Substitutions in a nanobody designed against Fusarium EthD

The nanobody covered a largely helical surface of the Fusarium ethyl tert-butyl ether degradation protein EthD, together with an adjoining loop and strand. This surface combined a hydrophobic patch with several acidic and polar side chains. Every structure and effect described here was computed, and none was measured.

Target sequence: MSHQAFVLYPSGPSFDMDYYLKKHMPFVSAKFGPLGLKSWKIISFEEGAPFQVQATLEWDSIEAIDKAVASEAGKEVFGDVPNFYSEQPVLLKGPVVGAETISSS

Starting nanobody, 121 residues: QVQLQESGGGLEQPGGSLRLSCATSGVISSIYGVGWYRQAPGKQRELVATFAGDTRTRYADFVEGRFTISRDNAKNTVYLQMNGLRPEDTAVYYCHALEMDLSRFRLVKYWGQGTQVTVSS

This is the structural model for those sequences.
């Protein structure tokens, strides 16, 4: 059973995507990988959307997410947000409760 | 709840120094970041310096080594030592704190009221 966390950045404020991809996300990998983060991907939304950027993060479990966020590593990761985004993101987490890969054949 | 109180602003000459203070109170254990922003008239608020977690620091490029952020954990106070002041440093300086509300899984930012720094031209 897969578990995911989402970090969504509302549209409006400037977002430093270069810092985010070159500095912040590699730091997230180094800090959260040992704590149960399995993968991440970044979506940049089209102009006019209510959110401009989303991080999608796959984790071992909800418990792993909670422990990572509460840890010193979590303080460093989330404390880094002001370096690329001037407001606060929306955070979500939960289990995947359904999934299917659609074959064309 | 987190509360922030800045002090230490004032009028200074170019090349002078000021030390800003930000006392924090409330639920301190939930604070994930603290630091300083500034806002000049007609401009957007911009990051000056920050702590991420207990020890990780970062400075805006315009600081150019002139400012130093520090903290005294016994007093729950964050400082900004500002040296080599220039007229373009004139702004209201705001302390900010970043709280993680673990029970709601929500990141919350708090601001102080601001302290004016004026550097004569």
């Amino acid at each position: 059973m897969s578990h995911q966390a989402f970090v969504l950045y509302p549209s409006g404020p400037s977002f430093d995507m270069d810092y985010y991809l070159k500095k912040h996300m590699p730091f997230v990998s180094a800090k959260f990988g040992p704590l149960g983060l399995k993968s991440w991907k970044i979506i940049s939304f089209e102009e006019g959307a209510p959110f401009q950027v989303q991080a999608t993060l796959e984790w071992d479990s909800i418990e792993a997410i909670d422990k990572a966020v509460a840890s010193e590593a979590g303080k460093e990761v989330f404390g880094d947000v002001p370096n690329f985004y001037s407001e606060q993101p929306v955070l979500l987490k939960g289990p995947v409760v359904g999934a299917e890969t659609i074959s064309s054949s | 709840q987190v509360q922030l109180q800045e002090s230490g602003g004032g009028l200074e000459q170019p090349g002078g120094s000021l030390r800003l203070s930000c006392a924090t109170s409330g639920v301190i254990s939930s604070i994930y970041g603290v630091g300083w922003y500034r806002q000049a008239p007609g401009k957007q608020r911009e990051l000056v310096a920050t702590f991420a977690g207990d020890t990780r620091t970062r400075y805006a490029d315009f600081v150019e080594g002139r400012f130093t952020i520090s903290r005294d954990n016994a007093k729950n106070t964050v400082y900004l030592q500002m040296n080599g002041l220039r007229p373009e440093d004139t702004a209201v300086y705001y302390c900010h704190a970043l709280e993680m509300d673990l029970s709601r899984f929500r990141l919350v930012k708090y601001w102080g009221q601001g302290t004016q720094v004026t550097v004569s031209s």

Numbering is sequential along each chain and follows no antibody scheme. In the starting model, binder residues M100, L102, F105 and L107 of CDR3 lay over the hydrophobic patch around target V69, F78 and L91, joined by Y32 of CDR1. CDR2 faced the more polar stretch from target E72 to N83. Each design was built on the running best, initially this nanobody.

The prediction placed D54R, in CDR2, about level with the running best. Binder D54 had made a backbone hydrogen bond to target E72 while holding a like charge close to it. Arginine kept the bond and added packing and a salt bridge. The better charge match brought no clear gain, perhaps because water screens this pair, and D54 was retained.

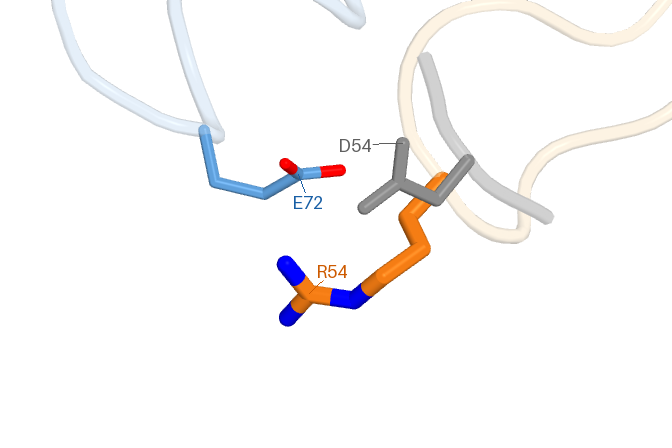
D54R beside target E72, with the old side chain in gray, the new one in orange and the target in blue. Throughout, dashed lines are the polar contacts of just the one model drawn; a bond that most other predictions lack is treated as absent in the text.

The verdict on L102I with L107F, both in CDR3, was a large predicted impairment. Binder position 102 kept its contact with target A70 but lost V69, while F107 met the same F78, P89 and L91 as the leucine had. Elsewhere, binder M100 left target F78, and binder G53 and K109 lost hydrogen bonds. The altered shapes may have disturbed the seating of the loops, although neither substitution could be blamed alone. Both were dropped.

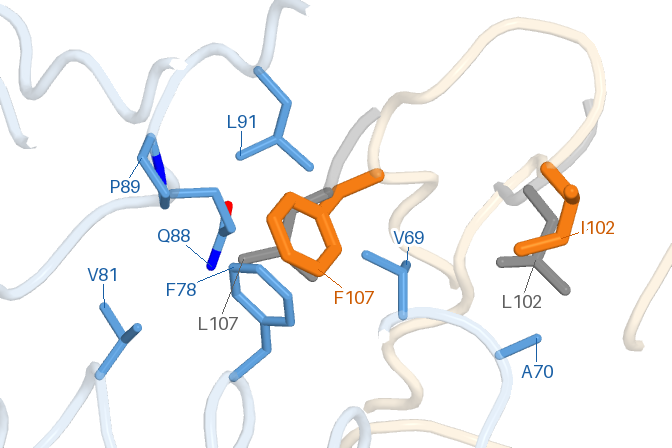
L102I and L107F among target V69, A70, F78, P89 and L91.

For the design combining G33D in CDR1 with L102K, the interface was predicted to bind far worse. Binder D33 pressed against target G79, which the glycine had only grazed, and K102 touched target A70 but not V69. The backbone hydrogen bond from binder G53 to target K75 also disappeared. Crowding at 33 or a charge beside the hydrophobic patch could have been responsible, and neither substitution was kept.

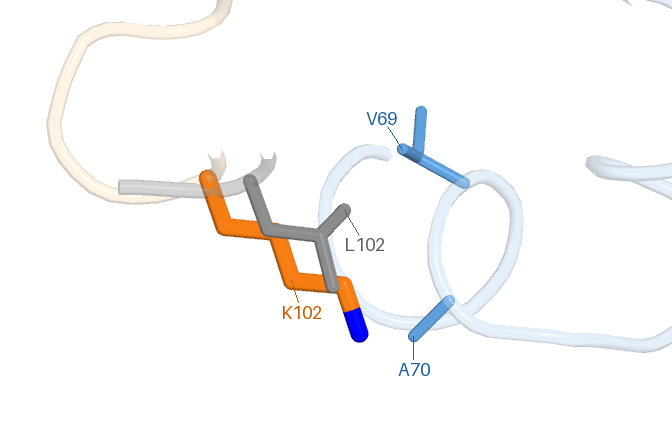
L102K beside target V69 and A70.

Carrying L102G alone, the nanobody was expected to bind about as well as the running best. Glycine gave up the contacts with target V69 and A70, and binder F105 lost target I65, while binder Y32 gained packing against V69. The leucine stayed, but it appeared dispensable. Its lost contact with V69 was therefore unlikely to explain the two preceding results by itself.

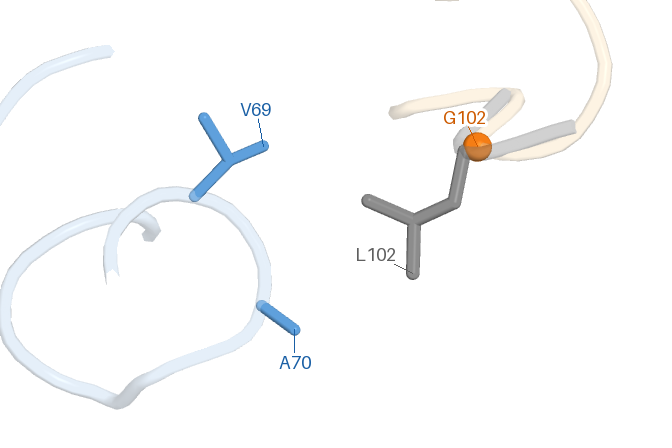
L102G beside target V69 and A70.

Modelling put G53Y, in CDR2, below the running best. The glycine had formed a backbone-to-backbone hydrogen bond with target K75. Tyrosine instead bonded to E72 and lay against E72, K75 and E76, while neighbouring binder A52 lost target G79. A bulky side chain may have kept the loop from sitting close to the helix, and glycine was retained.

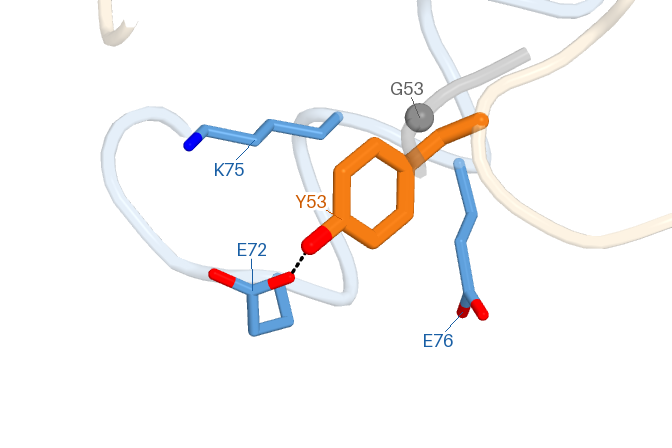
G53Y against target E72, K75 and E76.

The R58H design, also altered in CDR2, was judged an improved binder in the prediction. Arginine had hydrogen-bonded to target Y19 and rested against Y19 and N83, whereas histidine kept only N83. Binder Y32 and D54 gained packing with target V69 and E72, respectively. A shorter, largely neutral side chain may have let the surrounding loops settle more closely. This design became the running best.

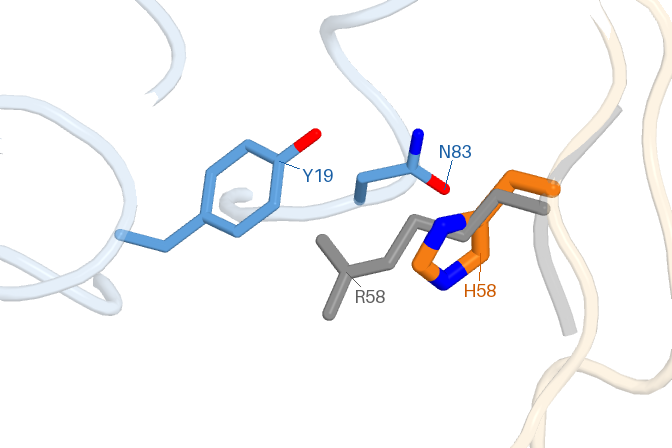
R58H near target Y19 and N83.

With H58N and the CDR3 substitution V108I, the modelled interface bound much as before. Asparagine preserved the histidine's contact with target N83 and added a hydrogen bond, while position 108 only brushed target Q88 with either side chain. The binder framework gained contacts at Y37 and L47, but Y32 and D54 lost some. Position 58 seemed to accept another compact polar residue, and the running best was unchanged.

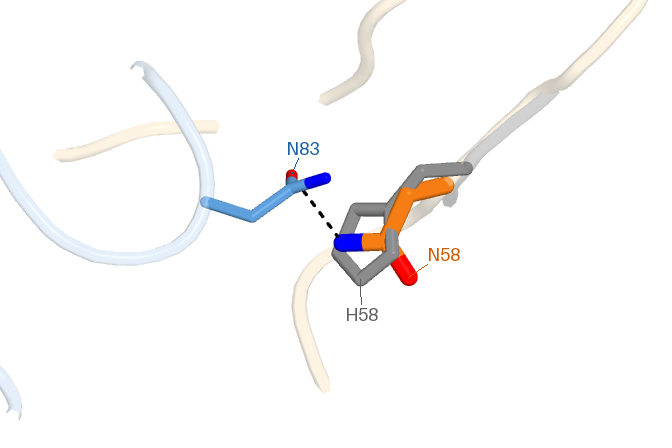
H58N beside target N83.

Carrying R56I in CDR2 and K109F in CDR3, the nanobody was predicted to be a stronger binder than the running best. Isoleucine gave up the arginine's salt bridge with target D80, kept F27 and added contact with E76. Binder K109 had hydrogen-bonded to the backbone of target S86 and touched E87 and Q88. Phenylalanine lay along the whole stretch from S86 to P89 and bonded to Q88 through its own backbone. Both substitutions exchanged a flexible, positive side chain for a nonpolar one, and their contributions could not be separated. Both were carried forward with R58H.

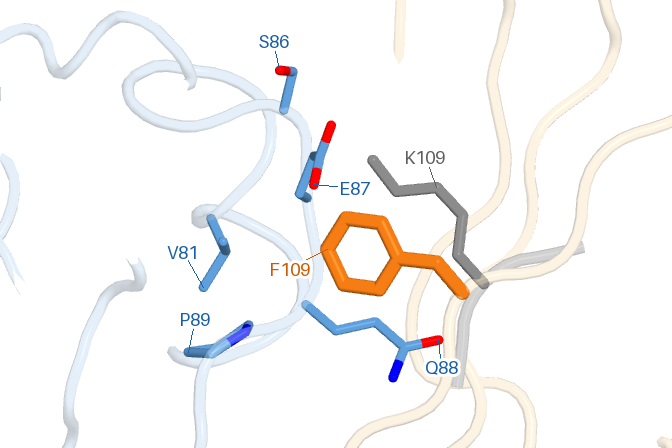
K109F beside target V81 and the loop from S86 to P89.

The calculation left S30N, in CDR1, roughly level with the running best. Neither serine nor asparagine made a stable contact with the target, consistent with the lack of effect. Serine was kept.

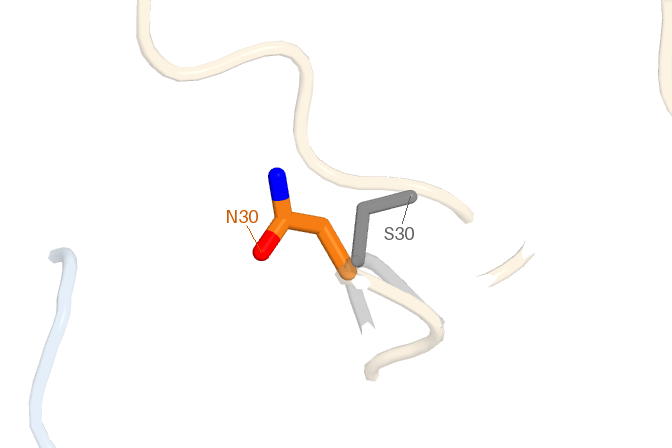
S30N, with no target residue close enough to be drawn.

For V108I alone, the computed verdict was an equivalent binder. Isoleucine, like valine, only skimmed target Q88, so its extra methyl group apparently had little to engage. The substitution was not adopted.

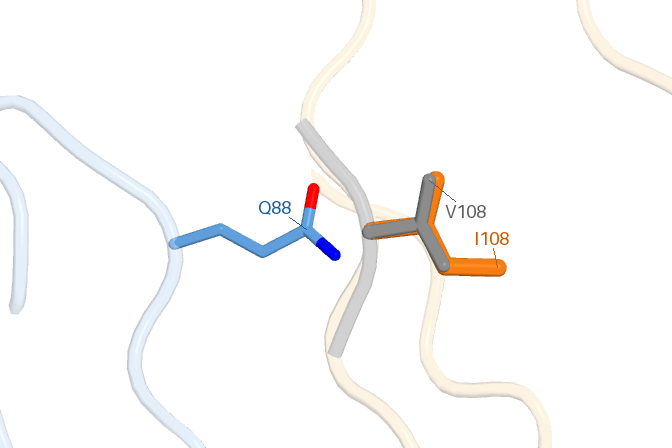
V108I near target Q88.

For the F109Q design, the interface was predicted to bind about the same. Glutamine hydrogen-bonded to target Q88 and stayed against it, but lost the ring's contacts with S86, E87 and P89. An aromatic residue thus seemed unnecessary here, and the earlier gain may have owed more to R56I or to removal of the lysine. F109 remained in the running best.

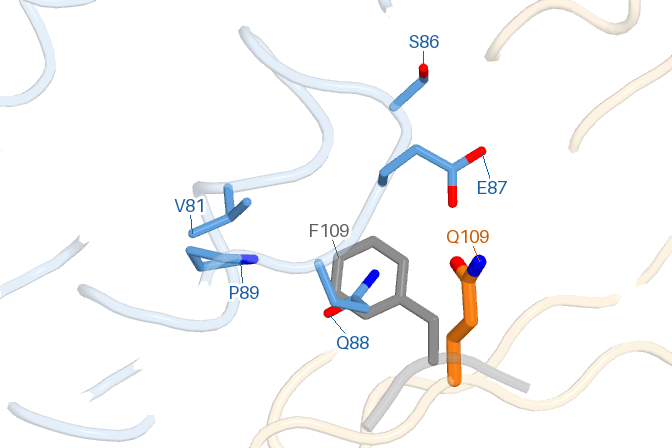
F109Q beside target V81 and the loop from S86 to P89.

Carrying I28L and I31L in CDR1, the nanobody was expected to bind more strongly than the running best. Neither isoleucine had held a steady contact with the target. Afterwards, L28 still had none and L31 only just reached target K75, so the contacts did not explain the gain. An effect on the shape of CDR1 was one possibility. Both substitutions were carried forward.

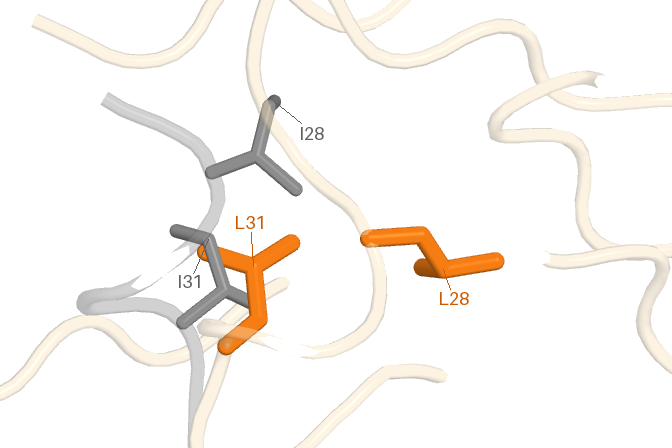
I28L and I31L, with no target residue close enough to be drawn.

The prediction placed Y32F in CDR1, combined with L98P in CDR3, far below the running best. Binder Y32 had hydrogen-bonded to the backbone of target V69 and nestled against G74, K75 and F78. Phenylalanine, lacking the hydroxyl, lost that bond and lay against K75 and E76. Proline reduced the leucine's packing with target P82 to glancing contacts with F78, G79 and P82. Contacts also shifted at binder G33, Y37, L47, A52 and L107, suggesting a changed pose. Either the missing hydroxyl or proline's constraint on the backbone could have caused this, and both substitutions were discarded.

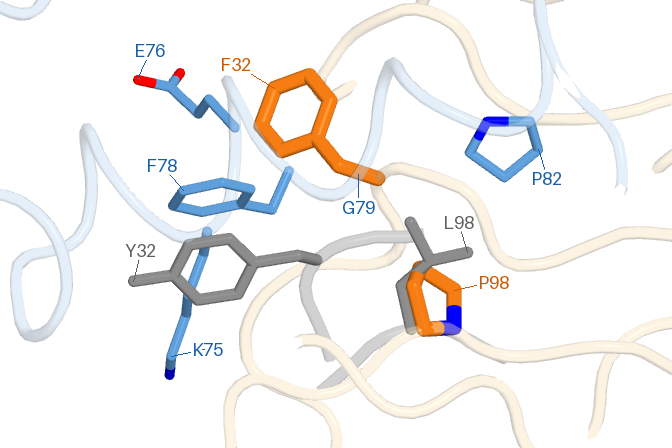
Y32F and L98P near target K75, E76, F78, G79 and P82, with the old binder laid onto the new pose.

The F105I design, altered in CDR3, was computed to be an impaired binder. Phenylalanine had spanned target I65 and V69 on the helix and L91, L92 and K93 on the strand. Isoleucine lost I65 and L92, and binder M100 also lost target L91. The smaller, branched side chain probably filled this broad patch less well despite being hydrophobic. F105 was retained.

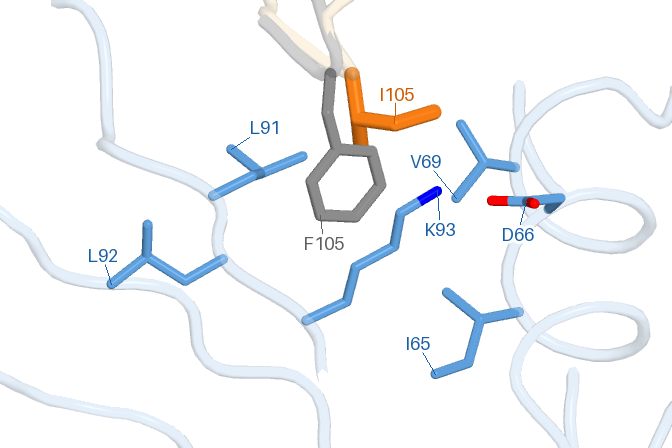
F105I among target I65, V69, L91, L92 and K93.

With V108F, predicted binding was essentially unchanged. Even the large ring made only marginal contact with target Q88, suggesting that this side chain lay mostly outside the interface. Valine was kept.

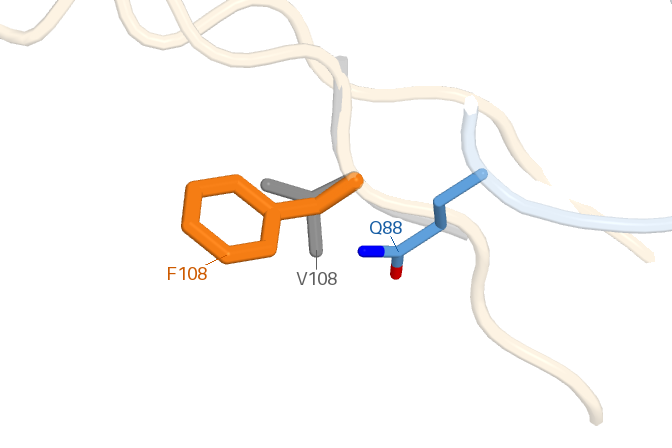
V108F near target Q88.

Carrying G53Y and F105I together, the nanobody was predicted to be a weaker binder than the running best. Binder G53 had only light contacts in this background. Tyrosine lay against target E72, K75 and E76, while binder S29 lost its hydrogen bond to K75 and binder A52 lost E76. Isoleucine again failed to reach target I65 and L92. Each substitution had been unfavourable alone, and the pair was not adopted.

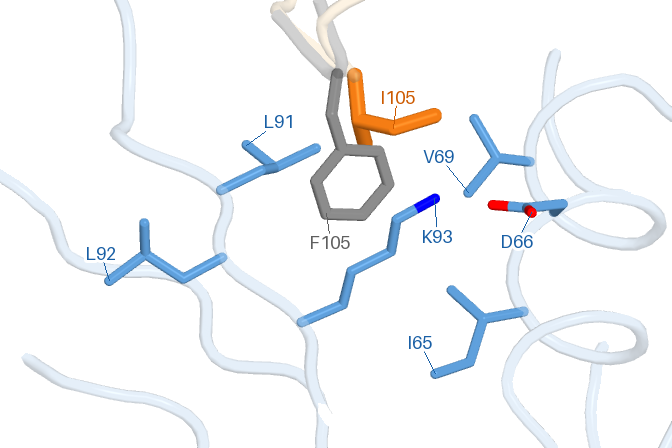
F105I, in the paired design, among target I65, V69, L91, L92 and K93.

The best design overall carried I28L, I31L, R56I, R58H and K109F. It was predicted to bind far better than the starting nanobody, and its interface was modelled with confidence.

Final sequence: QVQLQESGGGLEQPGGSLRLSCATSGVLSSLYGVGWYRQAPGKQRELVATFAGDTITHYADFVEGRFTISRDNAKNTVYLQMNGLRPEDTAVYYCHALEMDLSRFRLVFYWGQGTQVTVSS

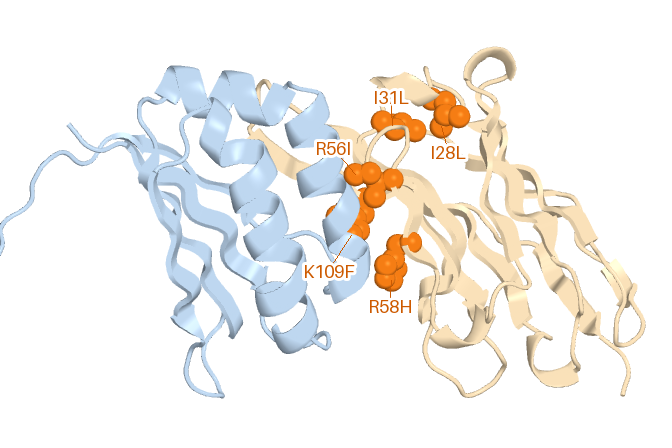
The whole final complex, with the target in pale blue, the binder in pale orange and the side chains that differ from the start as orange spheres.

Taken together, the predictions favoured a binder that covered the hydrophobic patch around target V69, F78 and L91, with a large aromatic residue at binder position 105 accompanied by nonpolar M100 and L107. They also favoured keeping binder Y32, bonded to the target backbone, and L98, against target P82, although these were changed only together. In CDR2, the preferences were glycine at 53 and a compact polar residue at 58 facing target N83. Isoleucine at 56 was favoured alongside an uncharged residue at 109, either phenylalanine or glutamine, as was the leucine pair at 28 and 31. Binder positions 30, 54 and 108 were indifferent to the substitutions tried, and 102 tolerated glycine. The predictions argued against tyrosine at 53, isoleucine at 105, and the pairs L102I with L107F, G33D with L102K, and Y32F with L98P. An added salt bridge or a wider spread of contacts did not by itself signal stronger predicted binding.